Interviewer: The target is the phosphohistidine phosphatase SixA from Desulfarculaceae: MEIYLMQHGPNLPPEQDPQEGLSPEGEVVVSRTAVALARLALHPGLMISSPKARARQSADIVSRALNYDPTQILVSDQVKAMTEPGDTLQFLAAQQEQAPLLVVGHLPNLAKVTAGLLSAAGQAQVDFQRGGVCALQVEDLPRGKGKLLWYLPPAVTALMAN

The starting binder is a nanobody: QVQLVETGGGLVQPGGSLRLSCTASGFIFSLLIGTWYRQAPGKQRELVAVILPDGSSANYTDSVRGRFTISRDNTKNMVYLQMNSLKPEDTAVYYCNVLNLMSWGQGTQVTVSS

The two are predicted to dock like this:
């Protein structure tokens, strides 16, 4: 199965927005990533977002570009920044019949989940950037032995969107 | 993991042309996004061009648009960079990348010198 792990776009600091929603620049970054994913013809069976405004807003932008019904986005605390990666992996395993999965989440959780999927020891690293997307192929959740298909940082998705 | 080998660099006069090649192995090549980067002496590595897995779309940075052409041949597992109208500022080590990983190959040196 395929899993896509996206970090939310750049957000406003709490002084400017107590909800820490996407900044205007973050909306542009996420919009470009959404176009890049659409050009790759991604068709997620299930989109998942953390409840944080920056993640929900990012997921909404991506859903529209992929013609995915935004009311069907599964919002879960299990993909929040400080969620234990083991708990996140068990949550994703419960959803695996709806693969491909697209998750909009946060660091450090996404980095730890990705490392756990790529190696049994959890030592592989993907250097996530806000608005970037990592694609994995996995045989069985929640176990490791996943293969990295690609990682697209925002600089690459911006170029793909031109 | 994917193994990437860059070839085709060399010394060329301003206005000249070179064709760089990238061979990728270890994955289903037709599913990979092709990219070229370059690193000039004393500068950070920069993205130059990108091509979609099916070759349907290619995009470039402004500094090379109209002069460079990225292409691919999925039957040979190759990504190419045709560089025309070369300028001294194009002097760099050129790297391909098909997974956008933090791992880099040896690259191929391009030197444009009058």
């Amino acid at each position: 199965m395929e899993i896509y792990l996206m970090q939310h776009g750049p957000n406003l600091p709490p002084e400017q927005d107590p909800q820490e929603g996407l900044s205007p620049e973050g909306e542009v970054v996420v919009s470009r990533t959404a176009v890049a994913l659409a050009r790759l013809a991604l068709h997620p069976g299930l989109m998942i977002s953390s409840p944080k405004a920056r993640a929900r807003q990012s997921a909404d932008i991506v859903s529209r570009a992929l013609n995915y019904d935004p009311t069907q986005i599964l919002v879960s605390d299990q993909v929040k920044a400080m969620t234990e990666p083991g708990d996140t992996l068990q949550f994703l395993a419960a959803q695996q019949e709806q693969a491909p999965l697209l998750v909009v989440g946060h660091l450090p959780n996404l980095a730890k989940v990705t490392a756990g999927l790529l190696s049994a020891a959890g030592q592989a690293q993907v250097d996530f950037q806000r608005g970037g997307v990592c694609a994995l192929q996995v045989e069985d959740l929640p176990r490791g032995k996943g293969k990295l298909l690609w990682y697209l940082p925002p600089a690459v998705t911006a170029l793909m969107a031109n | 993991q994917v193994q990437l080998v860059e070839t085709g660099g060399g010394l060329v006069q301003p206005g000249g042309s070179l064709r760089l090649s990238c061979t990728a192995s270890g994955f289903i090549f037709s599913l990979l996004i092709g990219t070229w980067y370059r690193q000039a002496p004393g500068k950070q590595r920069e993205l130059v061009a990108v091509i979609l897995p099916d070759g349907s779309s290619a995009n470039y940075t402004d500094s090379v648009r109209g002069r460079f052409t990225i292409s691919r041949d999925n039957t040979k597992n190759m990504v190419y960079l045709q560089m025309n109208s070369l300028k001294p500022e194009d002097t760099a080590v050129y790297y391909c990348n098909v997974l956008n990983l933090m791992s880099w190959g040896q690259g191929t040196q391009v030197t444009v010198s009058s």

Where do they meet?

Designer: On a largely hydrophobic patch of SixA, where helix residues Leu40, Val156, Leu159 and Met160 lie beside the strand residues from Lys147 to Leu152. The nanobody covers it with its three CDR loops and some framework. Numbering runs sequentially along each chain, without an antibody scheme. Every structure and outcome here is a computational prediction, not a measurement.

Interviewer: Take the starting nanobody as the reference, to be replaced by any variant that beats it. What does Ile33Ala/Leu52Thr do?

Designer: It is computed to be strongly unfavorable. In CDR1, Ile33 rests against the target's Leu40, Leu152 and Met160, while Leu52 in CDR2 grazes its Arg39, Leu40 and Met160. The variant has no reliable binding pose. Lost hydrophobic bulk is a likely cause, but the two changes can't be separated.

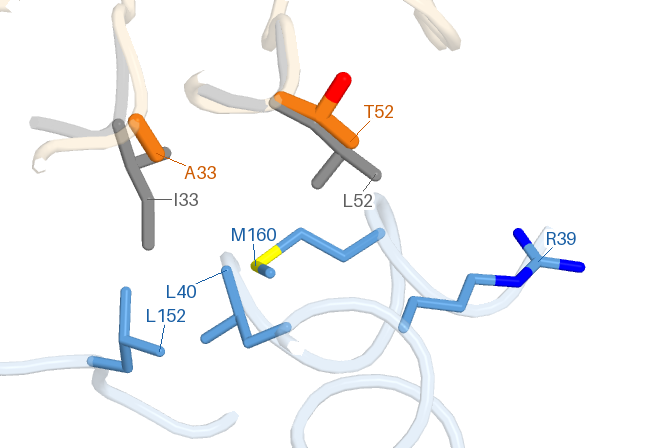
Ile33Ala/Leu52Thr laid onto the reference pose, with old side chains gray, new ones orange, and target Arg39, Leu40, Leu152 and Met160 blue. Each close-up shows one of several predicted models, with close polar atoms joined by dashes; the text follows the consensus of the predictions, so the two can differ.

Interviewer: And Asn59Thr, in CDR2?

Designer: That too is computed to be very unfavorable. Asn59 hydrogen-bonds to the backbone of target Leu159 and contacts target Asn162. With threonine the nanobody can't be placed reliably, perhaps because its shorter side chain can't reach the backbone as the amide does.

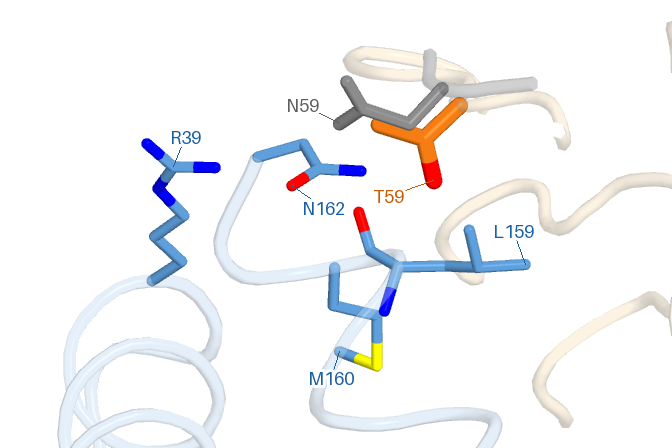
Asn59Thr beside target Leu159, Met160 and Asn162.

Interviewer: What about Leu31Met/Leu101Gly, in CDR1 and CDR3?

Designer: The pair is computed to be favorable and becomes the reference. Leu31 has no consistent partner, whereas the longer, flexible methionine reaches target Leu149. Glycine gives up most of Leu101's contact with target Leu148. Elsewhere, the binder's Ile33 trades target Met160 for Trp150, and its Asn59 loses the hydrogen bond to target Leu159. Neither change can be credited alone.

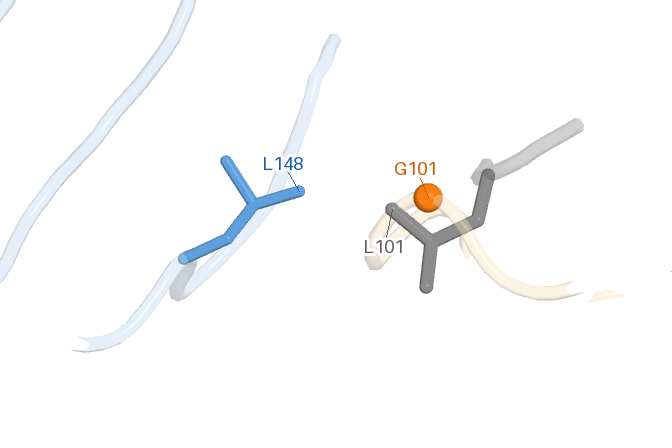
Leu101Gly beside target Leu148.

Interviewer: How does Ile33Met fare?

Designer: It is computed to be unfavorable by a wide margin. Ile33 now sits against the target's Leu40, Trp150 and Leu152, and methionine yields no dependable pose. Both are hydrophobic, so shape probably matters here.

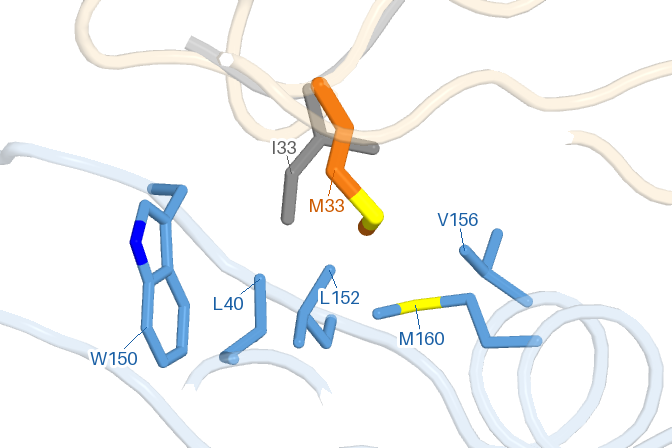
Ile33Met laid onto the reference pose, near target Leu40, Trp150 and Leu152.

Interviewer: And Leu52Ile?

Designer: This change is computed to be favorable and joins the reference. Leucine only brushes the target's Arg39, Leu40 and Met160, while isoleucine settles against that Leu40. Branching nearer the backbone may put its hydrophobic bulk where the helix can meet it.

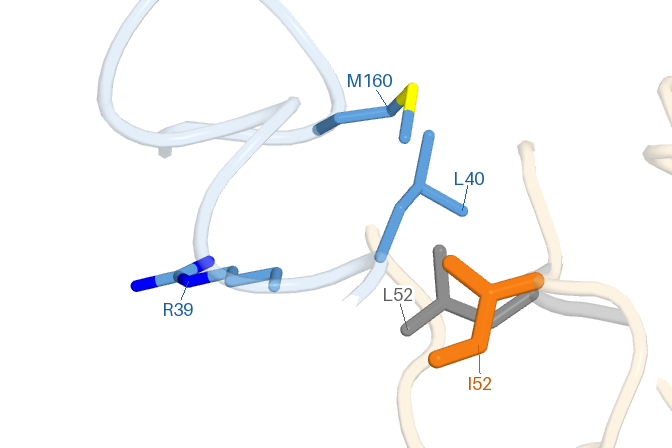
Leu52Ile beside target Arg39, Leu40 and Met160.

Interviewer: What happens with Met31Glu/Asn100Ser?

Designer: Together they are computed to be highly unfavorable. Methionine's contact with target Leu149 gives way to a negative charge near target Glu2, which probably repels it. In CDR3, Asn100 skims the target's Leu148 and Leu149, while serine lies against its Tyr151 and Pro153. Repulsion is a plausible cause, though serine's share is unknown.

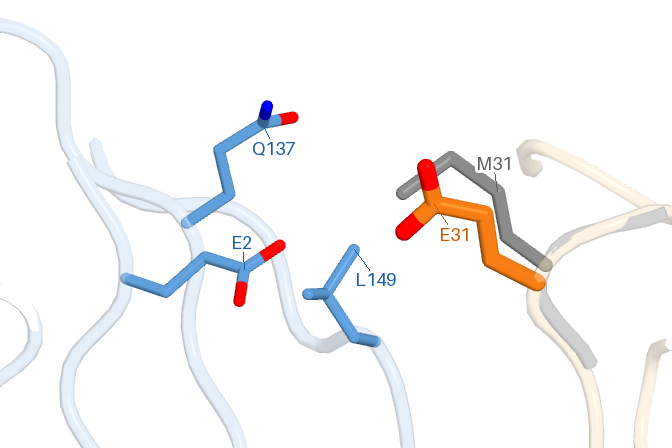
Met31Glu near target Glu2, Gln137 and Leu149.

Interviewer: What of Leu99Thr, in CDR3?

Designer: It is computed to be unfavorable. Leu99 makes a backbone-to-backbone hydrogen bond with target Tyr151 and leans on target Val156. The smaller, more polar threonine keeps neither contact, suggesting that the side chain helps hold the backbone in place.

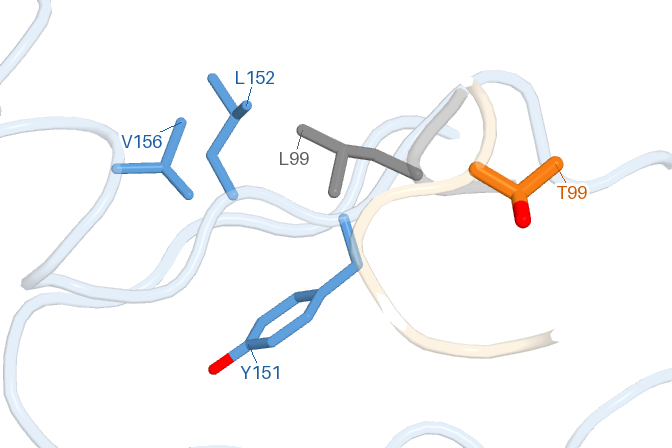
Leu99Thr beside target Tyr151, Leu152 and Val156.

Interviewer: And Ile33Ser/Ile52Phe?

Designer: That variant is computed to be strongly unfavorable. Both isoleucines contact target Leu40, with Ile33 also meeting target Trp150 and Leu152, and no convincing pose survives their replacement. Serine may be too small and polar, phenylalanine too bulky, or both.

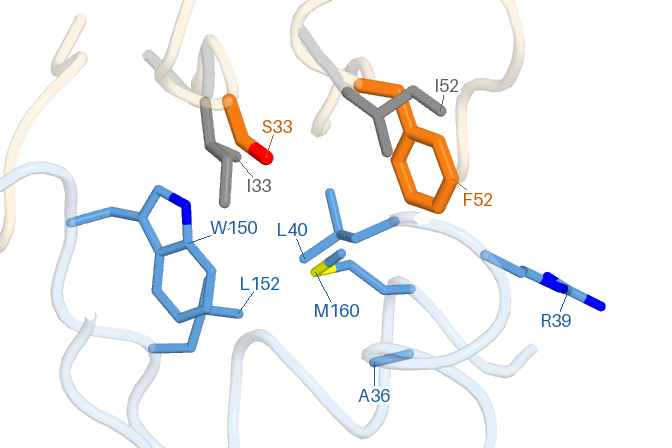
Ile33Ser/Ile52Phe laid onto the reference pose, near target Leu40, Trp150, Leu152 and Met160.

Interviewer: How about Leu32Lys/Gly101Arg?

Designer: The combination is computed to be very unfavorable. Leu32, in CDR1, lightly touches target Leu149, as Gly101 does target Leu148, and the variant's placement is uncertain. Long, positively charged side chains may be hard to accommodate beside these leucines.

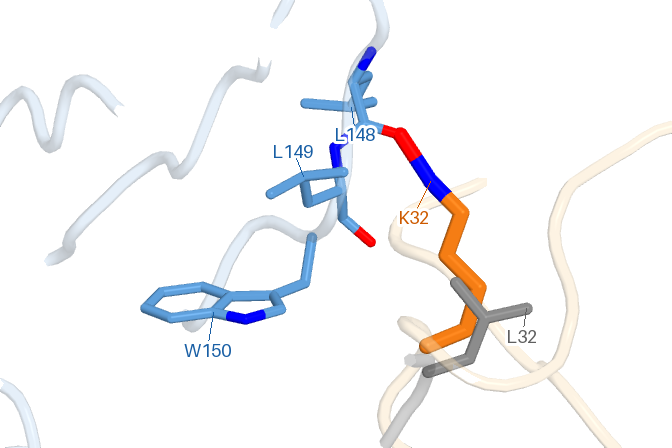
Leu32Lys near target Leu148, Leu149 and Trp150.

Interviewer: What does Val50Leu do in CDR2?

Designer: Although conservative, it is computed to be highly unfavorable. Val50 nestles against the target's Leu159 and Met160, and leucine leaves no trustworthy pose. There may be no room for an extra carbon against this helix.

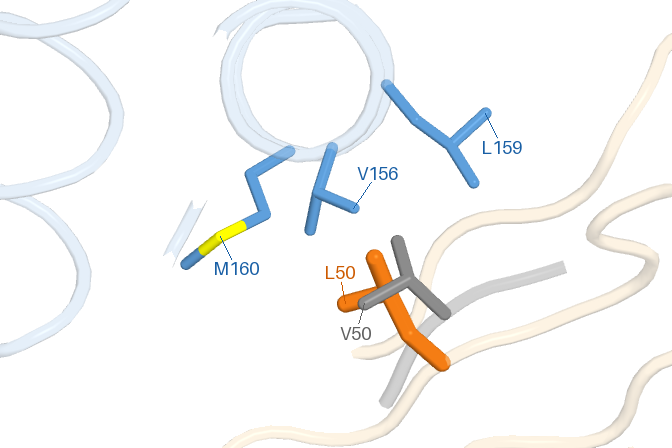
Val50Leu beside target Val156, Leu159 and Met160.

Interviewer: And Ile33Val/Ile52Val?

Designer: These changes are computed to be strongly unfavorable together. The isoleucines cover target Leu40, Trp150 and Leu152 between them, but with valines no clear arrangement emerges. Valine keeps the branching and loses a carbon, so reach seems to matter at one or both positions.

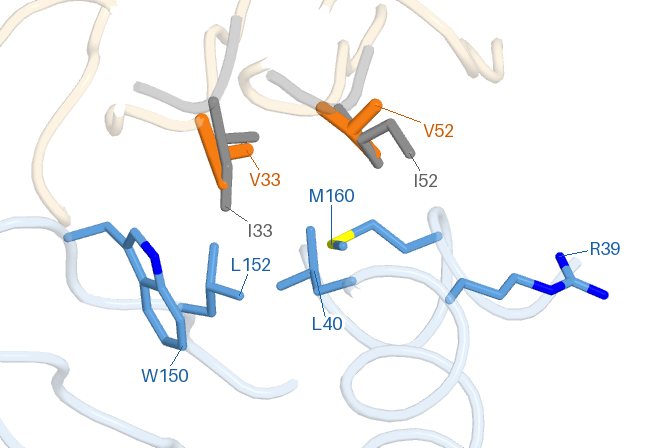
Ile33Val/Ile52Val near target Leu40, Trp150 and Leu152.

Interviewer: How does Asn59Leu compare?

Designer: It is computed to be far less favorable than the reference. Asn59 now contacts the target's Leu159 and Met160 and hydrogen-bonds to the latter's backbone. Leucine is similar in size but its side chain can't form that bond, and the model finds no secure pose. Taken with threonine, this suggests that the amide matters.

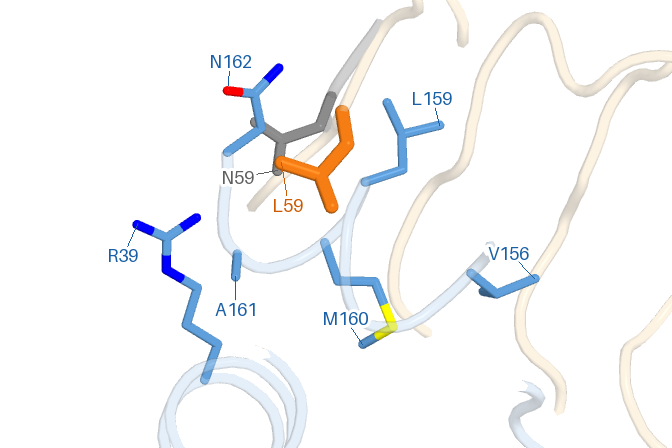
Asn59Leu laid onto the reference pose, near target Leu159, Met160 and Asn162.

Interviewer: What about Leu99Val?

Designer: Valine is computed to be unfavorable. The hydrogen bond to target Tyr151 and the contact with target Val156 disappear, and the binder's Asn59 loses its packing against target Met160. Since valine is nonpolar, the problem it shares with threonine is probably its short, early-branching shape.

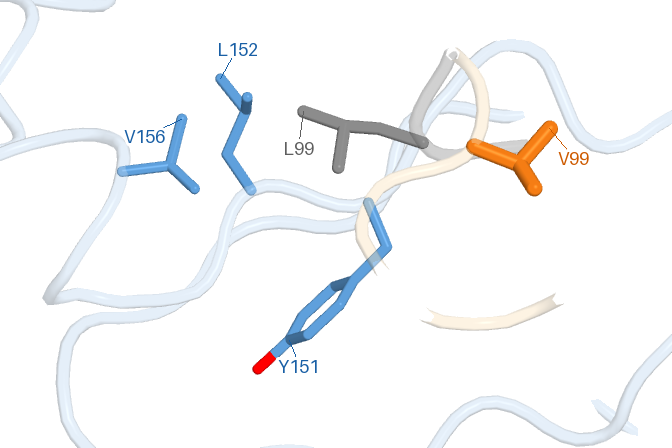
Leu99Val beside target Tyr151, Leu152 and Val156.

Interviewer: And Leu32Gly?

Designer: This is computed to be strongly favorable, and it becomes the reference. Leucine and glycine both merely graze target Leu149, so the contacts don't explain the gain. Glycine might let CDR1 adopt a more suitable shape.

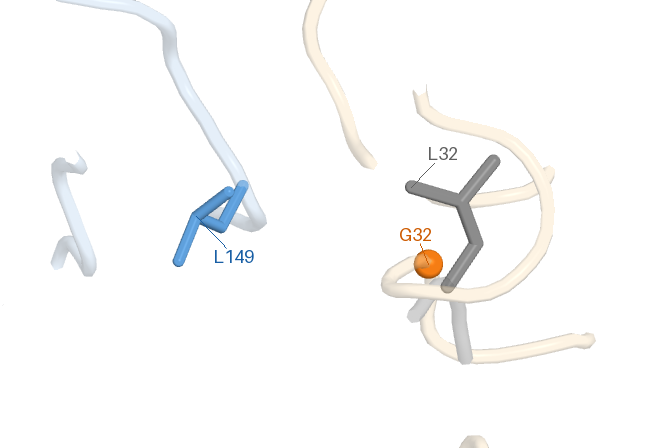
Leu32Gly beside target Leu149.

Interviewer: What does Asn100Tyr do?

Designer: It is computed to be unfavorable, so the reference stands. Asn100 brushes the target's Leu148, Leu149 and Trp150, while tyrosine presses against Leu148 alone. That doesn't explain the loss, but it shows that firmer local contact needn't improve a design.

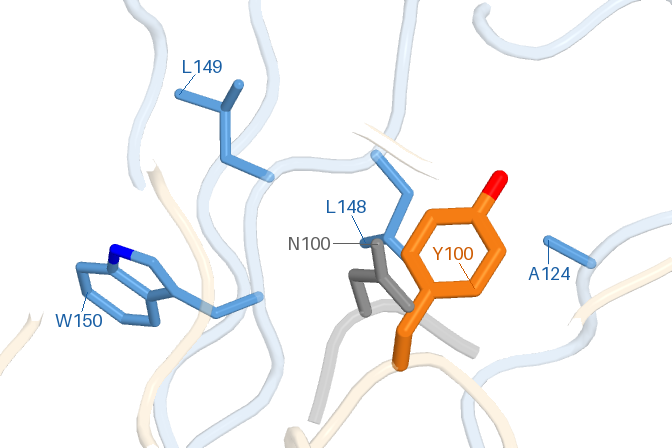
Asn100Tyr near target Leu148, Leu149 and Trp150.

Interviewer: Which design comes out best overall?

Designer: The one carrying Leu31Met/Leu32Gly/Leu52Ile/Leu101Gly: QVQLVETGGGLVQPGGSLRLSCTASGFIFSMGIGTWYRQAPGKQRELVAVIIPDGSSANYTDSVRGRFTISRDNTKNMVYLQMNSLKPEDTAVYYCNVLNGMSWGQGTQVTVSS

It is computed to be far more favorable than the start, with a confidently predicted interface.

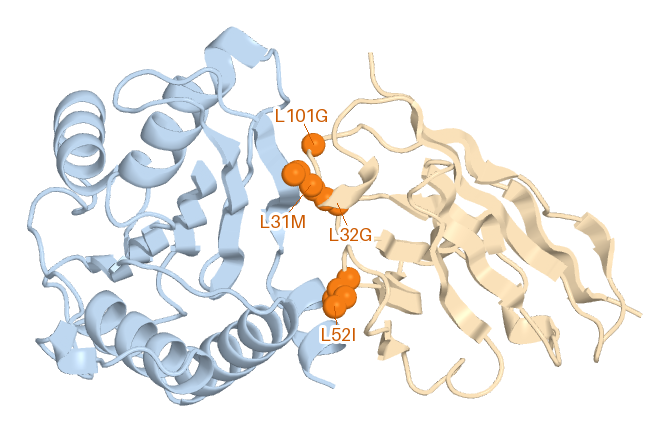
The final complex, with the target pale blue, the binder pale orange and the side chains that differ from the start as orange spheres.

Interviewer: So what does this target want from a binder?

Designer: The predictions favor closely fitted aliphatic side chains: Ile33 against target Leu40, Trp150 and Leu152, Ile52 against target Leu40, and Val50 against target Leu159 and Met160. They also favor Leu99, whose backbone pairs with target Tyr151, and Asn59, which bonds to the backbone of target Met160. The binder's Phe27, Leu47, Pro53 and Tyr60 add contacts, though no variant tests them.

Near the target's strand, the predictions favor glycine at binder position 32 and, as a pair, Met31 with Gly101. They disfavor resizing the central hydrophobic residues, shortening Leu99, replacing Asn59 or putting tyrosine at 100. Charges at 31, 32 and 101 also look best avoided, although that evidence comes only from paired changes.